Mutating a minibinder against a Synechococcales thioredoxin family protein

The starting design was an 81-residue helical minibinder that rested its second and third helices against a thioredoxin family protein from Synechococcales. All structures and binding effects described here were predicted by computer, and none was measured in a lab.

Target sequence: MRVVQLTLYSRVGCCLCKGLEDKLRDISWQKIHPQLDFSVKNIDGFEVTDDERARFSMEVPVLTLHSTKGSLVELPRVSPRLRGKDLAIWLHKQIQMNIERVN

Starting design: MSYKERFEKLAKKYKNVPASKGIGLAVNEIENAAEYMSIRNLKYMIEYLEDLKEEVKDKPDYVELIEELKELLREIIKRKQ

This is the structural model for those sequences.
């Protein structure tokens, strides 16, 4: 019922951002968390508010968890060496730990 | 002696090594943004470069470029501390 947004804030030309994006797109989100919607936002684009840009611009890539009525929760930084099943397990844990707060 | 002069020497030394997708992105980001990156992100960039080295381990020029880039990032970290 409730859709949870996993958002990657990214910048064009950011290698850490692209590396993480590629790994995240390899994850089968419907199998791990059926109500999760994954998207990528360009930190320099019109879809990002000035407040979001001020918070995250110097720290991209940033992963956040958000529901329609909850507060935006910033997830811990993902190690560049984390990938595949280990990344999926880690993300599932982070989502479960934070799901009640995004309400 | 700015890190930009160091970067120009690296670019000249490796101009005949075609950029892979990951290395090309890293070179461009380091050239344009490394001075403004947090120490935390600079350390993550070093980890990212180490991971890329495994992808290109059969290409010595790419491995050497990666090692030079990692050393440049360590120098930048030292100056920020």
């Amino acid at each position: 019922m409730r859709v949870v947004q996993l958002t990657l804030y990214s910048r064009v030309g950011c290698c850490l951002c692209k590396g993480l994006e590629d790994k995240l797109r390899d994850i089968s989100w419907q199998k791990i968390h059926p109500q999760l919607d994954f998207s990528v936002k360009n930190i320099d684009g019109f879809e990002v508010t000035d407040d979001e840009r001020a918070r995250f611009s110097m720290e991209v890539p940033v992963l956040t968890l958000h529901s329609t009525k909850g507060s935006l929760v910033e997830l811990p930084r993902v190690s560049p060496r984390l990938r595949g099943k280990d990344l999926a397990i880690w993300l599932h844990k982070q989502i479960q730990m934070n799901i009640e707060r995004v309400n | 002696m700015s890190y930009k002069e160091r970067f120009e020497k690296l670019a000249k030394k490796y101009k005949n090594v075609p950029a892979s997708k990951g290395i090309g992105l890293a070179v461009n980001e380091i050239e344009n943004a490394a001075e403004y990156m947090s120490i935390r992100n600079l350390k993550y960039m070093i980890e990212y470069l180490e991971d890329l080295k495994e992808e290109v381990k059969d290409k010595p020029d790419y491995v050497e470029l990666i090692e030079e880039l990692k050393e440049l990032l360590r120098e930048i970290i030292k100056r920020k501390q």

On the binder's second helix, L25 lay against target C15 and K18, while E29 touched target C14 and hydrogen-bonded to the backbone of C15. On the third helix, R40 formed a salt bridge with target E59 and leaned on the like-charged R77, and N41 hydrogen-bonded to target R77 and the backbone of V60.

Further along that helix, Y44 met target L16, R77 and P80, M45 met target C15, and E47 met target P80. Binder Y48 covered target C15 and L16, and binder D51 made a salt bridge with target R83. Each candidate was built from the running best and compared with it, and all mutations were in the binder.

1. E47→K gave a poorer predicted binder than the starting design. The glutamate had rested on target P80, but the lysine variant could not be placed reliably, so its contacts were unknown. One possible cause was the added positive charge near an arginine-rich target loop.

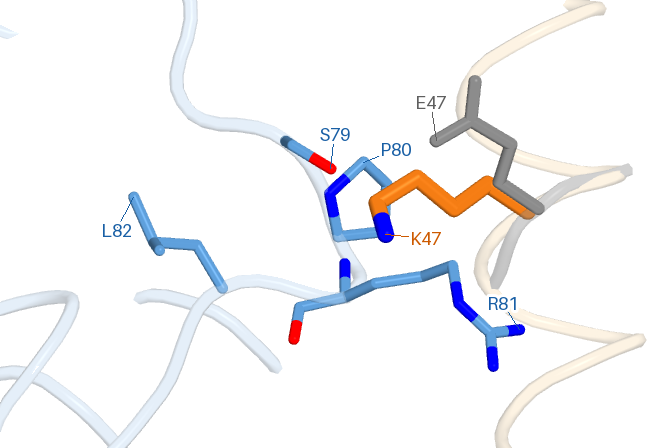
E47→K, overlaid on the earlier design's pose, with the old side chain in gray, the new one in orange and target S79, P80, R81 and L82 in blue. These views use one predicted model apiece and draw its polar contacts as dashes; a bond that most other predictions lack is treated as absent in the text.

2. D51→L outperformed the starting design in silico and became the running best. The salt bridge to target R83 disappeared, and leucine only grazed target P80, R81 and R83, but binder Y48 gained contact with P80. A nonpolar neighbor may have suited that proline better, and exposed salt bridges often contribute little.

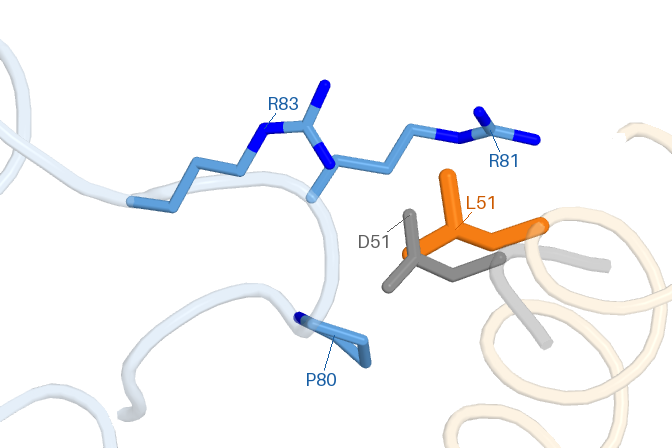
D51→L beside target P80, R81 and R83.

3. E47→F underperformed in silico and was dropped. In the running best, the glutamate only brushed target S79, P80 and R81, whereas phenylalanine settled against P80 and R81. The added contact brought no benefit, suggesting that a large hydrophobic ring was a poor match for this partly polar spot.

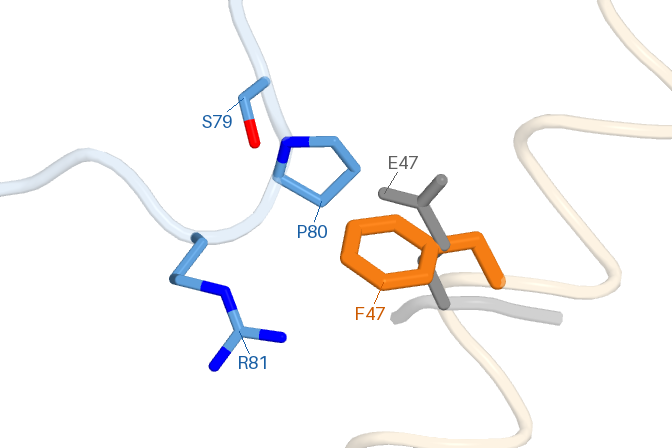
E47→F with target S79, P80 and R81.

4. N41→E made a far poorer predicted binder. Asparagine had hydrogen-bonded to target R77 and the V60 backbone, and no dependable binding arrangement emerged for the mutant. An amide can both donate and accept hydrogen bonds, while the longer, charged glutamate only accepts, so it may have been unable to satisfy that backbone.

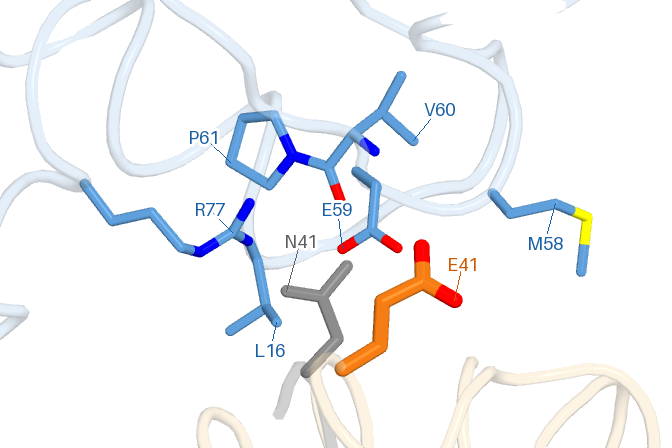
N41→E amid target L16, M58, E59, V60, P61 and R77.

5. Y44→F outperformed the running best by a wide margin in silico and was carried forward with L51. The ring kept target L16, R77 and P80 and also reached V78 and S79. Binder L51 now rested on target P80, while binder N41 lost its hydrogen bond to target R77. Removing the hydroxyl, which is costly to bury without a partner, probably let the ring sit more snugly.

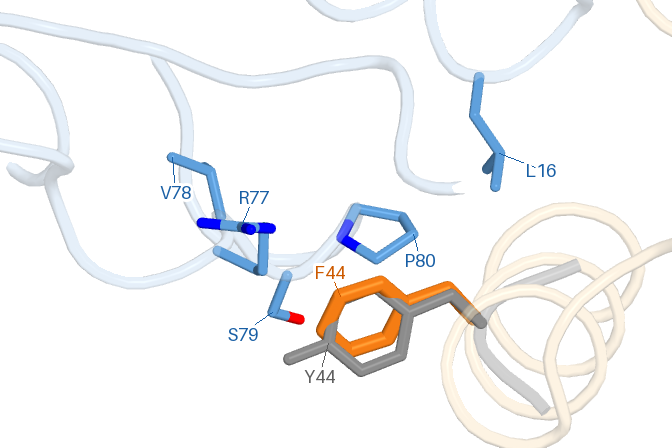
Y44→F against target L16, R77, V78, S79 and P80.

6. R40→K/Y48→H was a much poorer predicted binder. Lysine preserved the salt bridge to target E59 and the contact with R77. Histidine kept target L16 and P80 but no longer reached C15. Binder F44 also lost target V78, and binder N41 regained its bond to target R77. The smaller, more polar ring was a plausible cause, but neither mutation was tested alone.

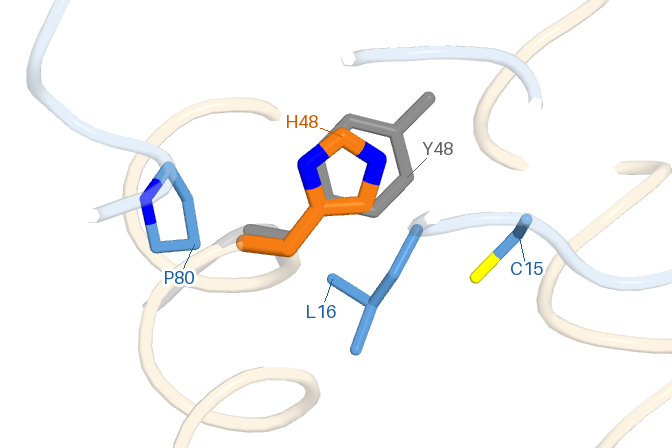
Y48→H with target C15, L16 and P80.

7. Y36→K underperformed badly in silico. This binder loop position made only glancing contact with target M58 as either residue. Elsewhere, binder F44 lost target V78, and binder K21 was no longer close to target K18, which should if anything have eased repulsion. The local contacts did not explain so large a drop.

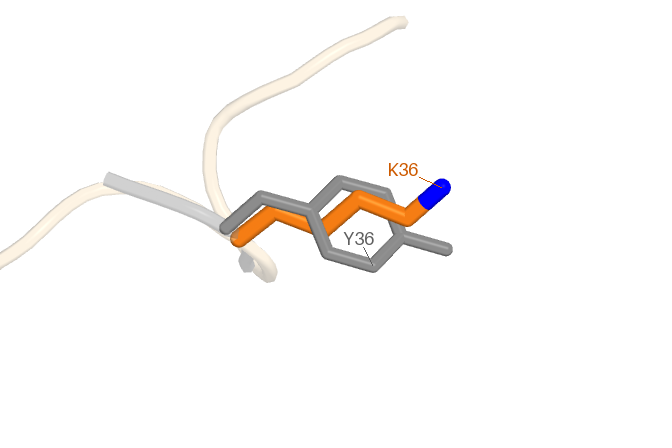
Y36→K, with no target residue near enough to be drawn.

8. With E47→D, the design became a poorer predicted binder. In the running best, E47 now hydrogen-bonded to target S79 and lay against P80, whereas aspartate merely skimmed P80 and R81. The charge was unchanged, so the likely problem was reach, aspartate being one methylene shorter.

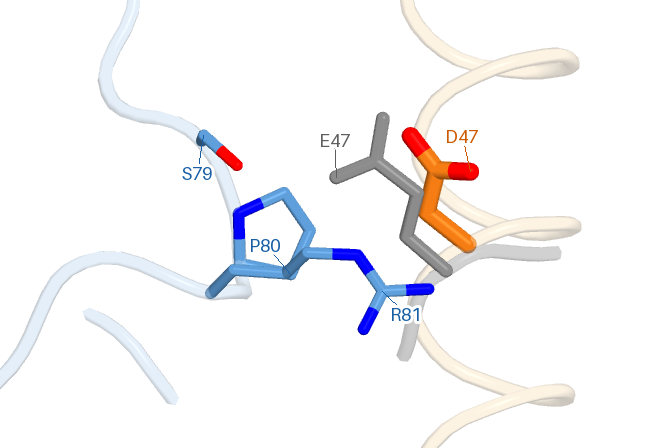
E47→D next to target S79, P80 and R81.

9. A34→G/M37→L yielded a better predicted binder, and both mutations joined F44 and L51 in the running best. Neither binder loop position held a steady contact with the target before or after. However, binder L25 gained target G13, and binder M45 gained target L16. The altered loop may have helped the helices seat themselves, though the effect could not be assigned to either mutation.

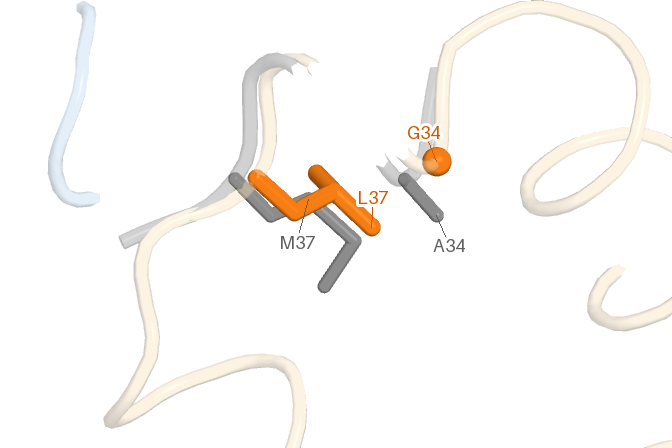
A34→G/M37→L, with no target residue close enough to appear.

10. Y36→R/M45→F fell far short of the running best in silico. Arginine, like tyrosine, scarcely met target M58. Methionine had spanned target C15 and L16, but phenylalanine touched only C15. Binder A26, F44 and E47 lost their links to target C15, V78 and S79, respectively. A rigid ring may have fitted less well than flexible methionine, but replacing Y36 had already been costly alone, so either mutation could have been responsible.

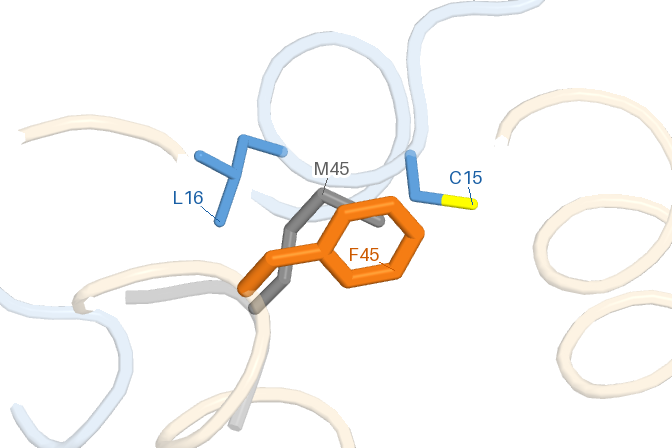
M45→F beside target C15 and L16.

11. E50→Y performed about the same in silico and was not kept. Both side chains made only marginal contact with target R81. This third-helix position seemed peripheral enough that exchanging a charge for an aromatic ring mattered little.

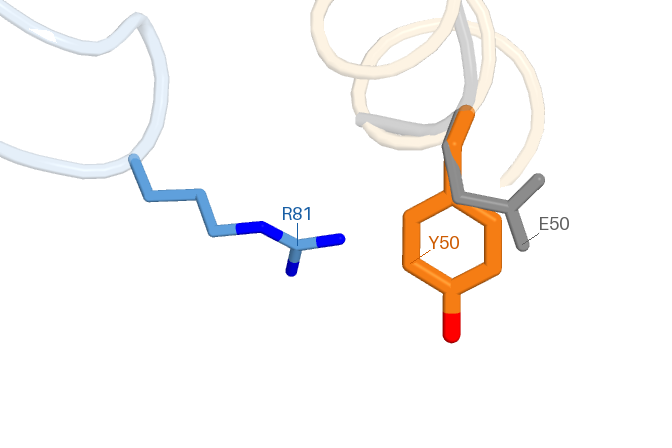
E50→Y with target R81.

12. E47→W produced a far poorer predicted binder. Tryptophan leaned on target R81, giving up the hydrogen bond to S79 and the contact with P80. Binder F44 also lost target V78 and S79, and binder Y48 lost target P80. The bulky indole probably pushed the neighboring rings away from the target loop.

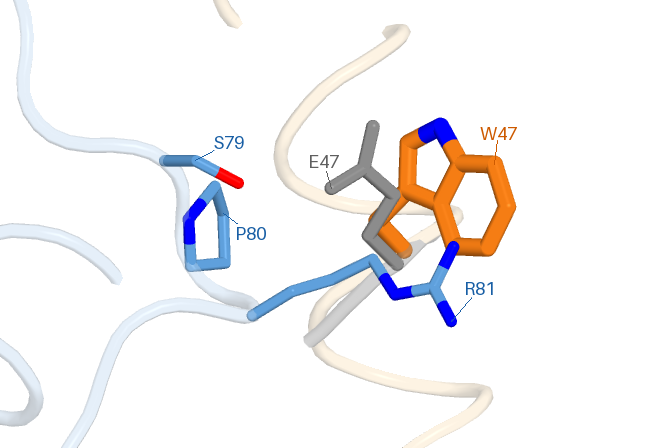
E47→W alongside target S79, P80 and R81.

13. E47→Q was roughly level with the running best in silico, so E47 stayed. Glutamine retained the hydrogen bond to target S79 and the contact with P80, and added R81. Taken with the aspartate result, this suggested that length and a suitable hydrogen-bonding tip mattered more than negative charge.

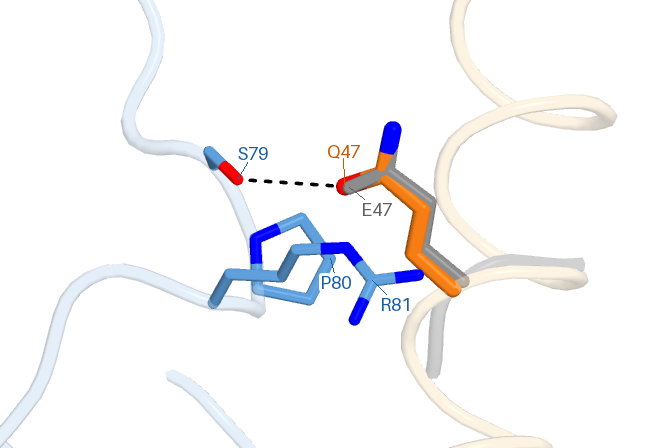
E47→Q with target S79, P80 and R81.

14. E47→K, this time made in the current running best, again underperformed in silico. Lysine lost the bond to target S79 and hardly reached P80. Binder F44 lost target V78 and S79, and binder L25 lost target G13. Since neutral glutamine was tolerated, the missing hydrogen bond or a positive charge near target R81 was a likelier cause than removal of the acid.

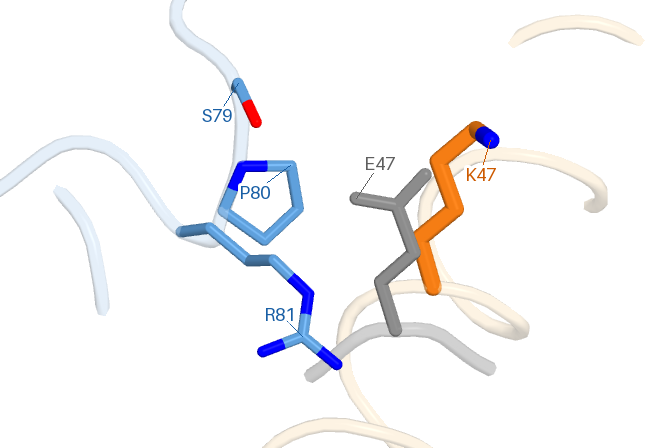
E47→K near target S79, P80 and R81.

15. N41→S resulted in a much poorer predicted binder. Asparagine had touched target L16 and hydrogen-bonded to the V60 backbone, while serine bonded to target R77 instead. Binder L25, F44 and L51 lost target G13, V78 and P80, respectively. Serine was presumably too short to reach the backbone, and together with the glutamate result, this pointed to a specific need for asparagine's amide.

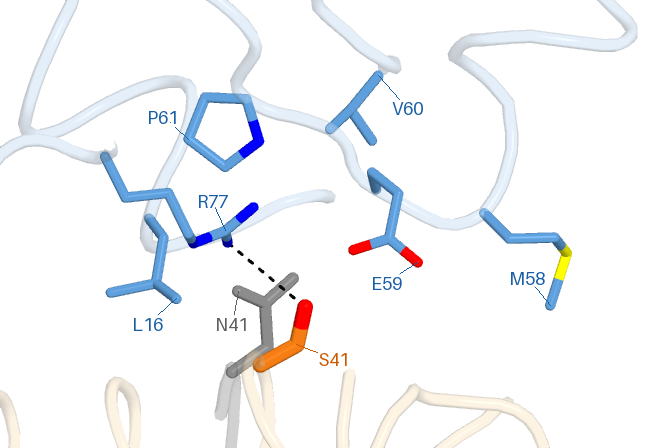
N41→S among target L16, M58, E59, V60, P61 and R77.

16. L51→P underperformed heavily in silico. Leucine had rested on target P80, but proline made no lasting target contact, and binder L25, A26 and F44 lost target G13, C15 and V78, respectively. Proline lacks the backbone NH used in helical hydrogen bonding, so distortion of the third helix could explain such distant losses.

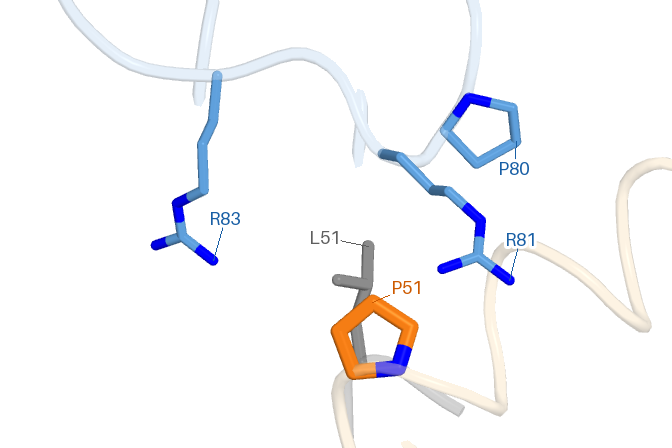
L51→P with target P80, R81 and R83.

17. E29→Q was a comparable predicted binder, leaving the running best unchanged. Glutamine touched target C14 and hydrogen-bonded to the C15 backbone just as glutamate had. Either side chain can accept a hydrogen bond from a backbone NH, so the charge appeared dispensable.

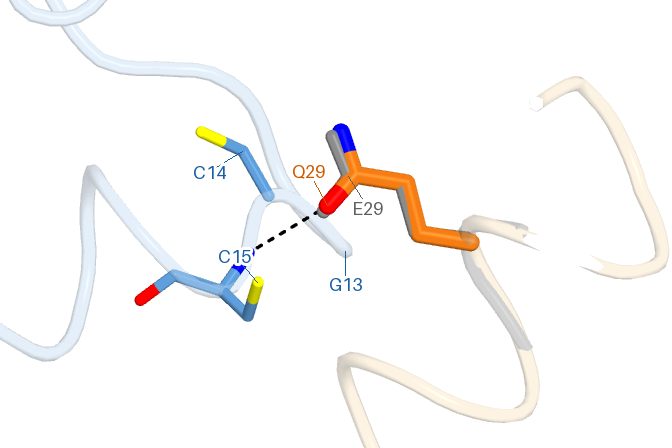
E29→Q beside target G13, C14 and C15.

18. A26→F greatly underperformed the running best in silico. Both residues touched target C15 from the second helix, but with phenylalanine present, binder L25 lost target G13 and C15, and binder F44 lost target V78. The ring probably acted as a wedge where a methyl group had allowed close approach.

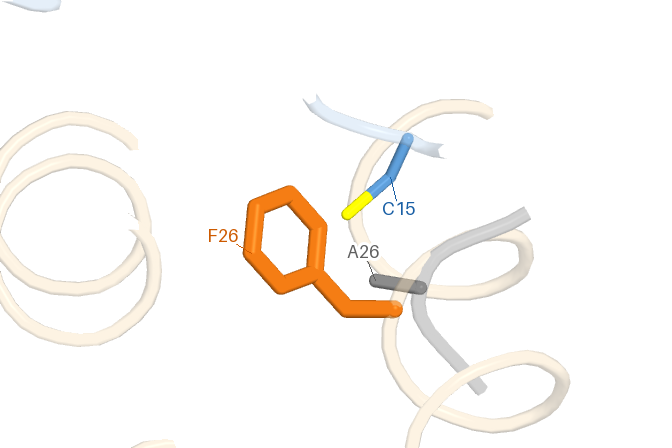
A26→F against target C15.

19. A26→M was a poorer predicted binder and was not kept. Methionine touched target C15 as alanine had, so the contacts alone did not explain the result. Crowding would fit both substitutions here, with the flexible chain more easily accommodated than the rigid ring.

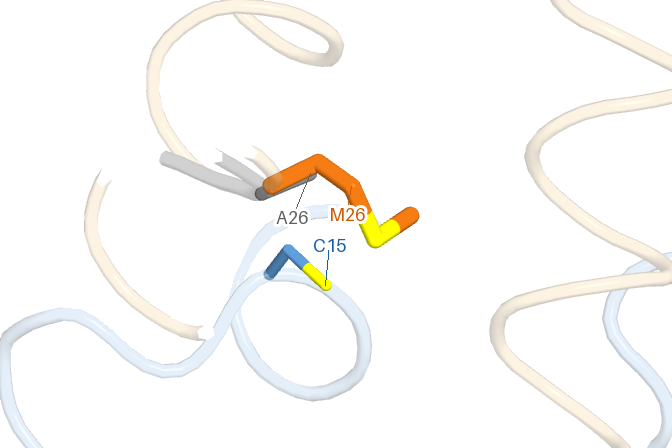
A26→M against target C15.

The best design overall was candidate 9, which carried A34→G/M37→L/Y44→F/D51→L. It was a far better predicted binder than the starting design, and its interface was modelled with confidence.

Final design: MSYKERFEKLAKKYKNVPASKGIGLAVNEIENAGEYLSIRNLKFMIEYLELLKEEVKDKPDYVELIEELKELLREIIKRKQ

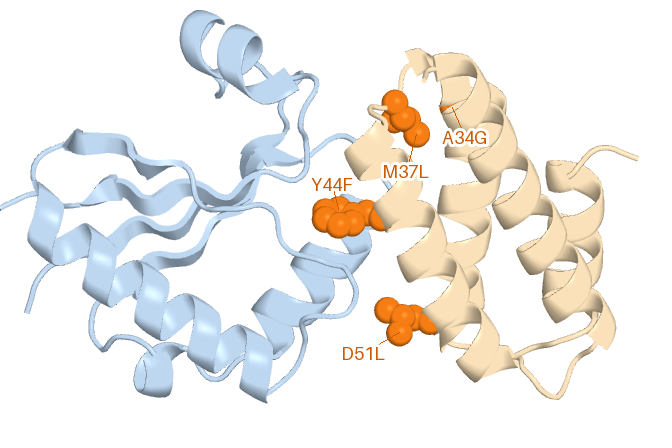
The whole final complex, with the target in pale blue, the binder in pale orange and the side chains changed by A34→G/M37→L/Y44→F/D51→L as orange spheres.

Against this target, the predictions favored a close-fitting, largely nonpolar face over target C15, L16 and the V78 to P80 loop. Phenylalanine at binder position 44 gave the largest gain, and its contact with target V78 vanished in many poorer candidates. Leucine suited binder position 51, a small alanine suited 26, and binder L25 covered target G13, C15 and K18. Binder M45 and Y48 completed the face, although they were changed only in pairs with other positions, as was R40, the partner of target E59.

Around that face, the predictions favored polar side chains with the appropriate reach: asparagine at binder position 41 for the target V60 backbone, and glutamate or glutamine at 29 and 47 for the target C15 backbone and S79, respectively. The salt bridge to target R83 and the hydrogen bond to target R77 appeared expendable. In the binder loop, the predictions favored keeping Y36 and adopting G34 with L37, despite their scant direct contact. They disfavored bulk at binder position 26, lysine at 36, serine or glutamate at 41, a shorter, aromatic or positive side chain at 47, and proline in the helix at 51.